# Designing a minibinder against a DUF3606 protein

A tyrosine on one of the target's helices lay at the centre of this site, flanked by other aromatic rings and by charged side chains. The target was a DUF3606 domain-containing protein from Sphingobacteriaceae, and the binder was a helical miniprotein of 81 residues.

Target sequence: MDNPNWKGNPDRDRISLDEDYEVRYWSHKWGISPEQLTEAEQKAGSNIVRKVHDALCELGYMKPQIGN

Starting binder: SPLSKKERREIRRIGRRLFRENPEIRRIVALLSKAEIELIFDRAFNLAEKEGDNAIEAAPDIIAFLAKNVFAKKLARAAAQ

Predicted starting complex, target first:
């Protein structure tokens, strides 16, 4: 199945890049700039929080979760 | 999943405690209107919902951040006039 037609987001955890306070909150929480956040969203192809976080780690802007 | 009524009530309780007990946040909130304080909570509910299972644990940091952000925007508007 190469692109399930998913009408809802199962996590429903999306960063609303049109809302300044959300951009600033996630940038602050993750210790990155708004520009880095935008780059991560573009790399992930998604504004889902988990996917943006994973992209930030792949880009080297955040440390991966330790303990695994 | 959406925050329950109980979770929203708990987040408001956390915020009121923060406003009373944290000197920096208390000073900021004293300079905000009632509408601005309600904006802090409306935004806190939205962000806490996106924290998922960590909503309550994250609430103090979320509310502190939003109070500072709302205040900074207020000051920026005043300076631009």
């Amino acid at each position: 199945m190469d692109n399930p037609n998913w009408k809802g987001n199962p996590d429903r955890d999306r960063i609303s890049l049109d809302e300044d306070y959300e951009v600033r909150y996630w940038s602050h929480k993750w210790g990155i700039s708004p520009e880095q956040l935008t780059e991560a969203e573009q790399k992930a192809g998604s504004n889902i929080v988990r996917k943006v976080h994973d992209a930030l780690c792949e880009l080297g802007y955040m440390k991966p979760q330790i303990g695994n | 999943s959406p925050l329950s009524k109980k979770e929203r009530r708990e987040i408001r309780r956390i915020g009121r405690r923060l406003f009373r007990e944290n000197p920096e946040i208390r000073r900021i909130v004293a300079l905000l209107s009632k509408a601005e304080i309600e904006l802090i909570f409306d935004r806190a509910f939205n962000l806490a919902e996106k924290e998922g299972d960590n909503a309550i644990e994250a609430a103090p940091d979320i509310i502190a951040f939003l109070a500072k952000n709302v205040f900074a925007k207020k000051l920026a508007r005043a300076a631009a006039q």

Nothing was measured in a laboratory: every structure was predicted, and every effect was judged by computation.

At the start, the binder's Leu47, Ile62 and Phe65 gathered around that tyrosine, the target's Tyr25. Each mutant was made from the baseline, the best design so far, and compared with it. All mutations were in the binder.

## The loop and the fourth helix

The first mutant had tyrosine in place of Gly52, a loop residue without steady target contact, and glutamine in place of Lys73, which formed a salt bridge from helix 4 to the target's Asp20. Computed binding went down sharply. No reliable pose emerged, leaving the cause unclear, and the baseline stayed.

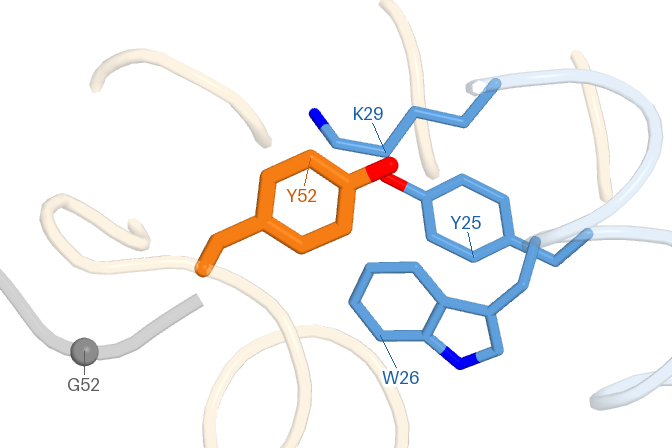
Tyrosine in place of Gly52, overlaid on the earlier pose near the target's Tyr25, Trp26 and Lys29, with old side chains gray, new ones orange and target residues blue. Dashes in these pictures mark polar contacts in a single prediction; the text counts only contacts that most of the models share.

Next came glycine in place of Ala30 in helix 2 and lysine in place of Pro60 in helix 4, neither in steady contact with the target. Computed binding held about level. The new residues made no lasting contact either and were not kept.

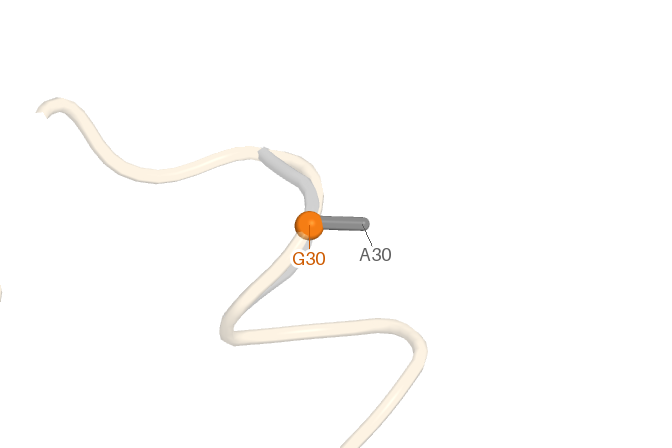
Glycine in place of Ala30, with no target residue close enough to draw.

Another mutant put aspartate in place of Asn69, which grazed the target's Tyr21 and Arg24 from helix 4, and glutamine in place of Lys73, whose bridge to Asp20 held its positive charge near Arg24. Computed binding went up. Both new residues packed against Arg24, and Asp69 formed a salt bridge with it. Exchanging a repelling charge for a complementary one probably helped, although glutamine had not sufficed in the first mutant. This pair entered the baseline.

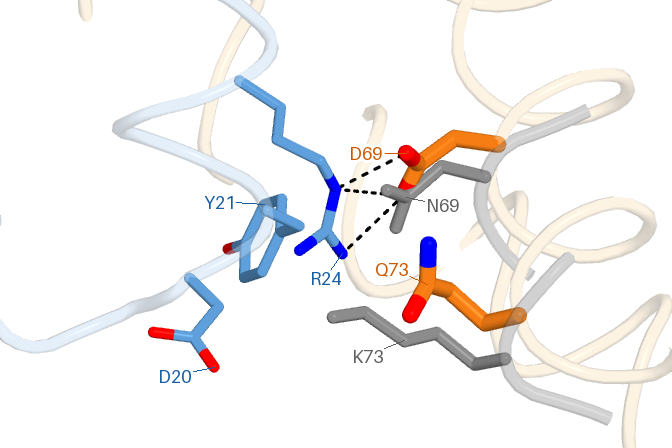
Aspartate in place of Asn69 and glutamine in place of Lys73, beside the target's Asp20, Tyr21 and Arg24.

## The third helix and the loop beyond it

Phenylalanine in place of Arg43, which rested on the target's Tyr21 from helix 3, was paired with lysine in place of Glu51, a loop residue hydrogen-bonded to the target's Tyr25 and salt-bridged to its Lys29. The result was a steep drop in computed binding. The pose shifted, though Phe43 still met Tyr21 and Lys51 still bonded to Tyr25. Repulsion between Lys51 and the target's Lys29 was a likely contributor.

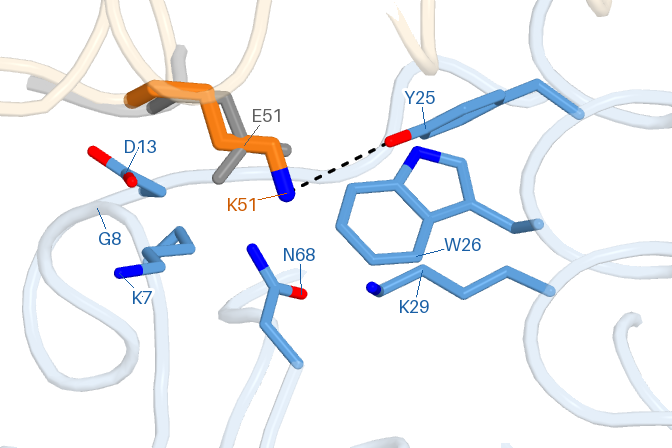
Lysine in place of Glu51, near the target's Tyr25, Trp26 and Lys29.

The binder's Lys50, in helix 3, formed a salt bridge with the target's Glu22, hydrogen-bonded to Ser16 and the Arg14 backbone, and packed on Asp13 and Trp26. Phenylalanine in place of Lys50 was combined with methionine in place of Gln73, which lay against the target's Arg24. Computed binding went down. Met73 still reached Arg24, and in a shifted pose Phe50 leaned on Arg14 and Trp26. A nonpolar ring cannot supply lysine's polar bonds, which may explain the loss.

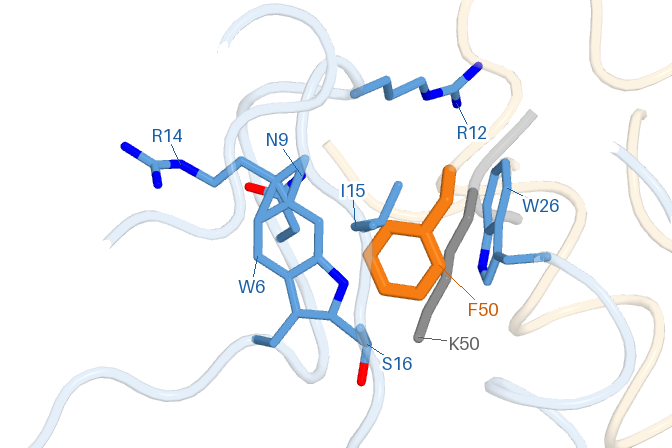
Phenylalanine in place of Lys50, near the target's Arg14, Ser16 and Trp26.

The following mutant carried arginine in place of Lys50, with those same contacts at stake, and asparagine in place of Arg43, the neighbour of the target's Tyr21. Again computed binding fell. Asn43 stayed on Tyr21, and Arg50 kept the Glu22 bridge and Arg14 backbone bond but missed Ser16. The binder's Asn46 also lost its bond to Glu22. Shape may therefore have mattered as well as charge.

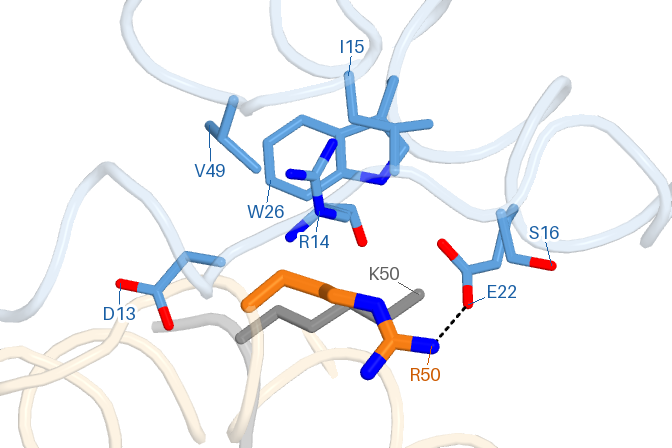
Arginine in place of Lys50, among the target's Arg14, Ser16, Glu22 and Trp26.

Tyrosine in place of Gly52 was then tried with proline in place of Glu57, in helix 4; neither old residue held a steady contact. Computed binding rose. Pro57 stayed clear of the target, while Tyr52 packed against its Pro10, Trp26, Lys29 and Ile66 and hydrogen-bonded to Trp30. The binder's Ser1 and Leu3 also reached the target's Lys7. The ring plausibly covered unused surface, but its poor showing in the first mutant suggested a dependence on other residues. Both mutations were carried forward.

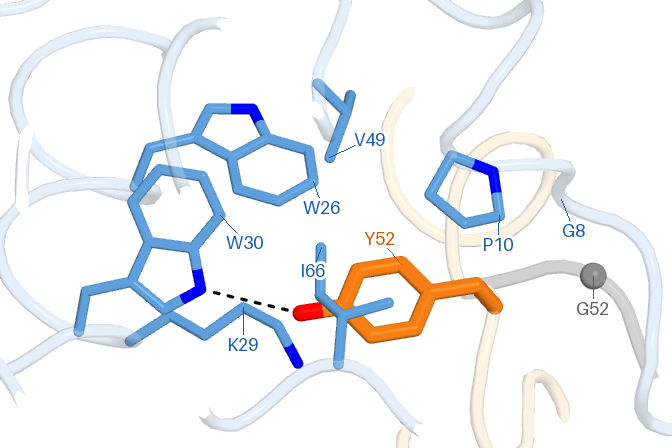
Tyrosine in place of Gly52, among the target's Pro10, Trp26, Lys29, Trp30 and Ile66.

One mutant combined tryptophan in place of Ser1, at the binder's tip and bonded to the target's Lys7 backbone, with threonine in place of Glu51, which engaged the target's Gly8, Tyr25 and Lys29. Computed binding went down steeply. Backbone bonds to Lys7 and Gly8 survived, but Thr51 engaged neither Tyr25 nor Lys29, probably being too short and lacking a charge.

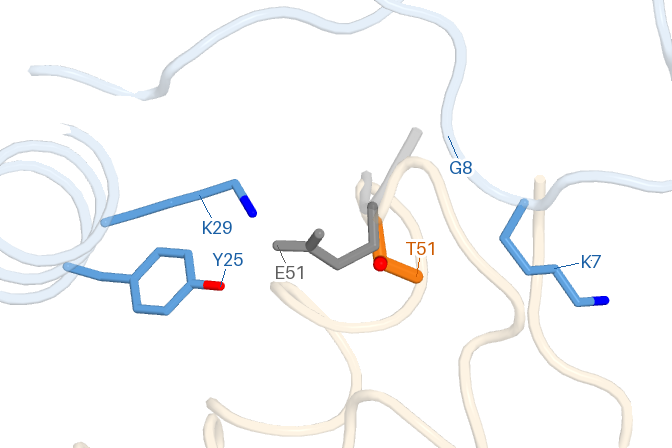
Threonine in place of Glu51, near the target's Gly8, Tyr25 and Lys29.

Helix 3 next received tryptophan in place of Ala48, which brushed the target's Lys7, and tyrosine in place of Lys50, the partner of its Arg14, Ser16 and Glu22. A large fall in computed binding followed. In a shifted pose, Trp48 packed on the target's Trp6, while Tyr50 merely grazed Asp13. The new packing apparently could not replace the lost polar network.

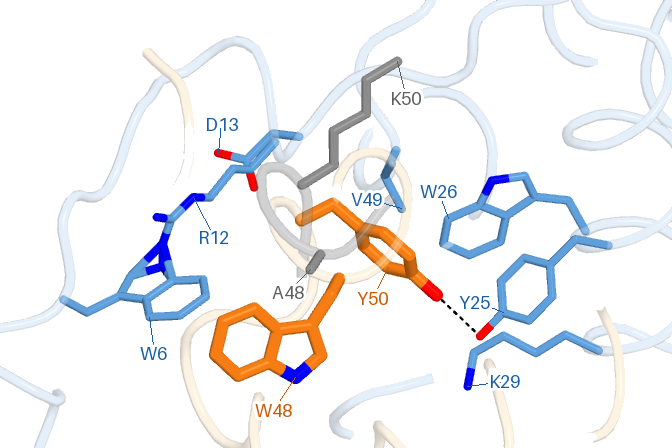
Tryptophan in place of Ala48 and tyrosine in place of Lys50, near the target's Trp6, Asp13 and Trp26.

Proline in place of Glu51, the link to the target's Gly8, Tyr25 and Lys29, came with leucine in place of Phe65, which lay on its Arg24, Tyr25 and His28 from helix 4. Computed binding dropped sharply, and no dependable pose remained. Proline lacks both the carboxylate and a backbone NH, and leucine offers less surface, so either could have contributed.

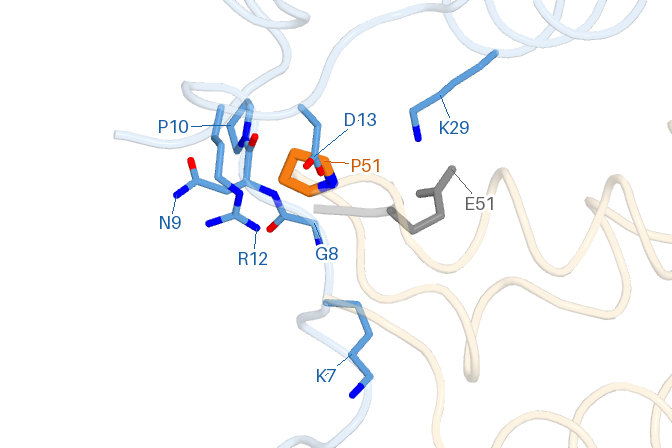
Proline in place of Glu51, overlaid on the earlier pose near the target's Gly8 and Lys29.

## The first helix and the interface margins

Aspartate in place of Glu7, which bridged from helix 1 to the target's Lys7, accompanied arginine in place of Asp69, the partner of the target's Arg24. Computed binding went far down, with no trustworthy pose. Arg69 would presumably repel Arg24, and the shorter Asp7 might fall short of its lysine.

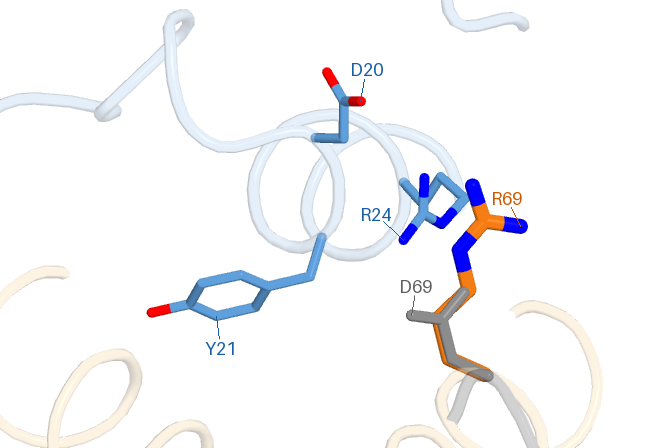
Arginine in place of Asp69, overlaid on the earlier pose near the target's Asp20, Tyr21 and Arg24.

Alanine in place of Lys6, in helix 1, was tested with lysine in place of Pro60; neither old residue touched the target steadily. Computed binding went up. The new residues made no steady contact, so contacts offered no direct explanation. Elsewhere, the binder's Glu49 gained a backbone bond to the target's Gly8 and Glu51 packed on Trp6, while Ser1 and Leu3 released Lys7. This mutant became the baseline.

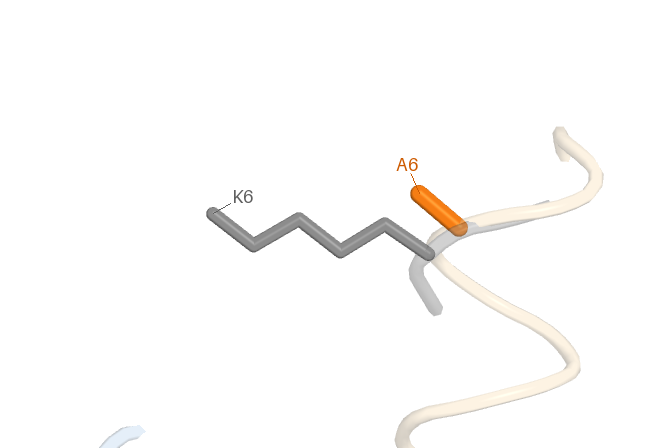
Alanine in place of Lys6, with no target residue within drawing range.

Then came aspartate in place of Glu10, which touched the target's Pro4 from helix 1, and isoleucine in place of Leu47, which packed on its Tyr21, Glu22 and Tyr25. Computed binding was essentially unchanged. The Pro4 and Glu22 contacts vanished, but Ile47 kept both tyrosines, suggesting that these mattered more. The baseline stood.

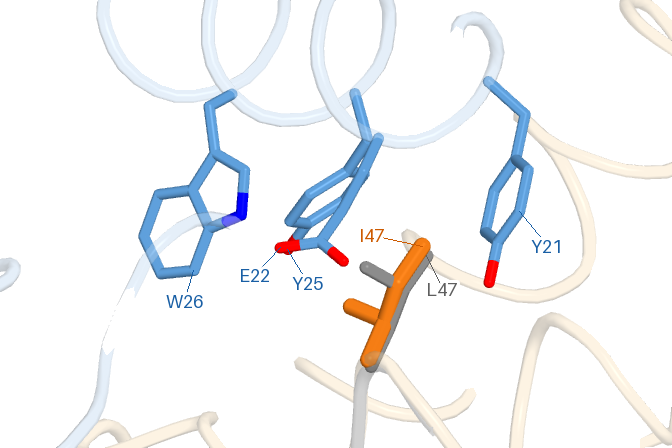
Isoleucine in place of Leu47, beside the target's Tyr21, Glu22 and Tyr25.

## The centre of the interface and its surroundings

Glycine in place of Asn46, hydrogen-bonded from helix 3 to the target's Tyr21 and Glu22, was joined by lysine in place of Glu51, the partner of its Tyr25 and Lys29. Computed binding plunged. The pose shifted, Gly46 held no steady contact, and Lys51 only skimmed the target. Losing both sets of polar bonds probably outweighed new contacts elsewhere.

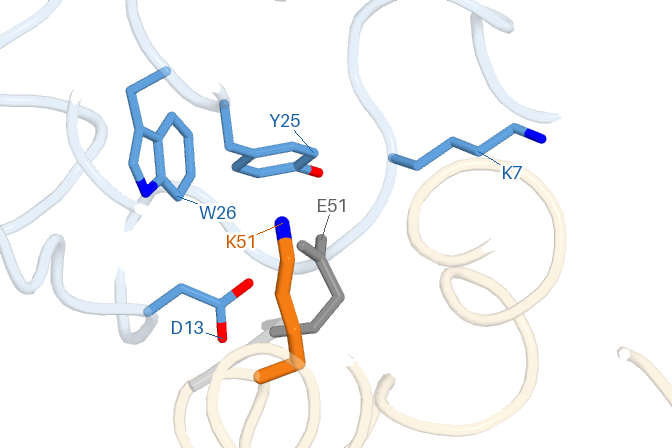
Lysine in place of Glu51, near the target's Lys7, Asp13, Tyr25 and Trp26.

Glutamate went in place of both Arg43, on the target's Tyr21, and Ala48, now against its Trp6. Computed binding went down heavily. In a shifted pose, Glu43 retained Tyr21, but Glu48 lost Trp6. A charged group may have suited that aromatic contact poorly, and removing the positive charge near the target's Arg24 brought no rescue.

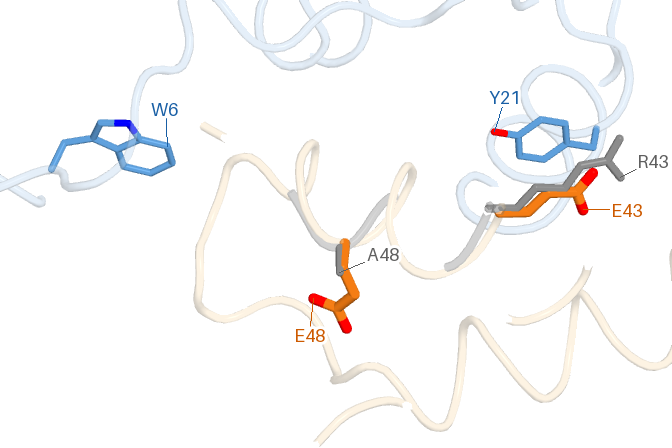
Glutamate in place of Arg43 and Ala48, near the target's Tyr21 and Trp6.

Isoleucine in place of Leu47, against the target's Tyr21, Glu22 and Tyr25, returned with valine in place of Lys50, bonded to its Arg14, Ser16 and Glu22. Computed binding declined. Val50 packed on Asp13 and Trp26 but made no polar bonds. Since Ile47 had been tolerated earlier, valine was the likelier cause.

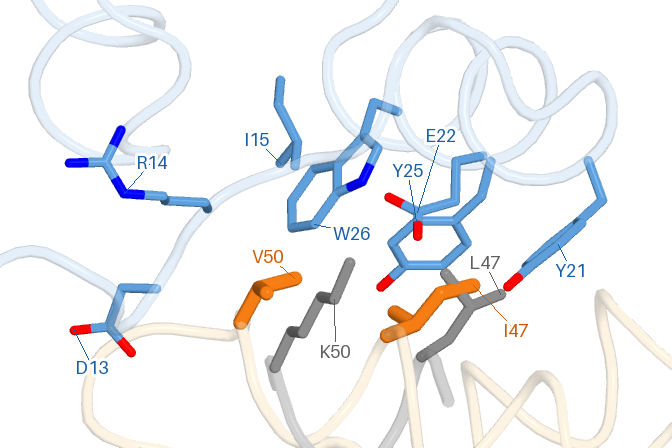
Isoleucine in place of Leu47 and valine in place of Lys50, near the target's Glu22, Tyr25 and Trp26.

Phenylalanine in place of Asn54, a loop residue on the target's Trp6, was paired with lysine in place of Pro57, which grazed its Asn3. Computed binding scarcely moved. Phe54 only brushed the target's Asp2 and Lys57 had no steady partner, implying a tolerant edge. Neither was kept.

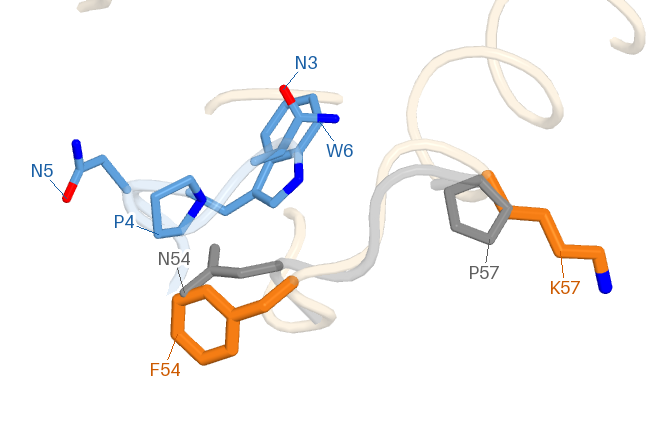
Phenylalanine in place of Asn54 and lysine in place of Pro57, near the target's Asn3 and Trp6.

Tryptophan in place of Glu7, salt-bridged to the target's Lys7, came with tyrosine in place of Arg43, on the target's Tyr21. Computed binding fell steeply. No credible pose was found, so the lost bridge was only a possible cause.

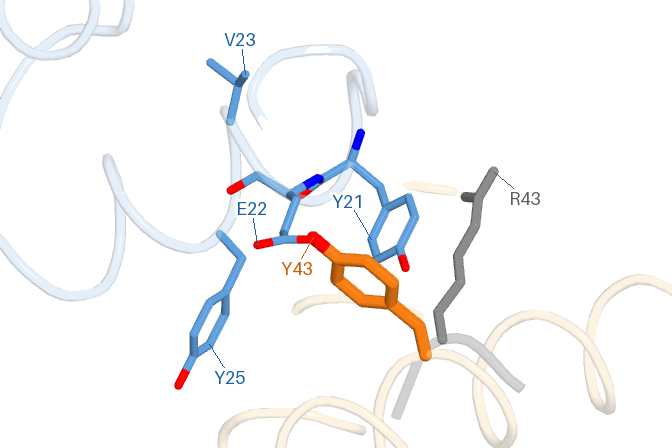
Tyrosine in place of Arg43, overlaid on the earlier pose near the target's Tyr21, Glu22 and Tyr25.

## What the target asks of a binder

The best design carried Ala6, Tyr52, Pro57, Lys60, Asp69 and Gln73. Its interface was confidently modelled, and its computed binding stood far above that of the start.

Final binder: SPLSKAERREIRRIGRRLFRENPEIRRIVALLSKAEIELIFDRAFNLAEKEYDNAIPAAKDIIAFLAKDVFAQKLARAAAQ

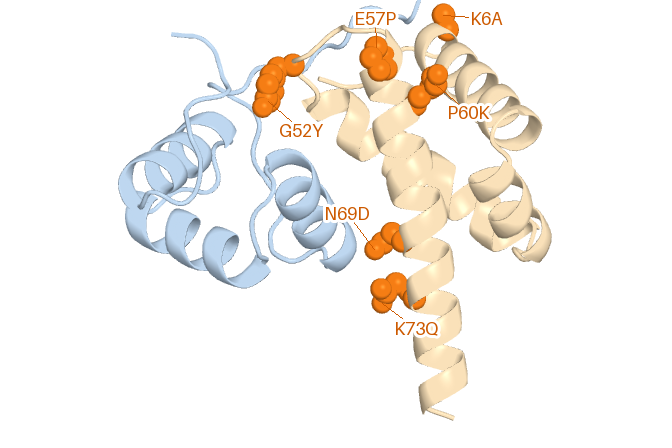
The final complex, with the target pale blue, the binder pale orange and side chains differing from the start as orange spheres.

The predictions favored hydrophobic binder residues at 47, 62 and 65 around the target's Tyr25, surrounded by matched polar groups. These were Lys50 for the target's Glu22, Ser16 and Arg14 backbone, Glu51 for its Tyr25 and Lys29, Asn46 for its Tyr21 and Glu22, and Asp69 with neutral Gln73 for its Arg24. In that setting, tyrosine at 52 suited the patch around the target's Trp26.

The predictions also favored keeping the binder's Glu7, Arg43 and small Ala48, although paired mutations left their individual roles uncertain. Positions 10, 30, 54 and 57 appeared more forgiving. The changes to avoid were positive charge at 51 or 69, bulky or charged side chains at 48, and trading the polar bonds of Lys50 or Glu51 for packing alone.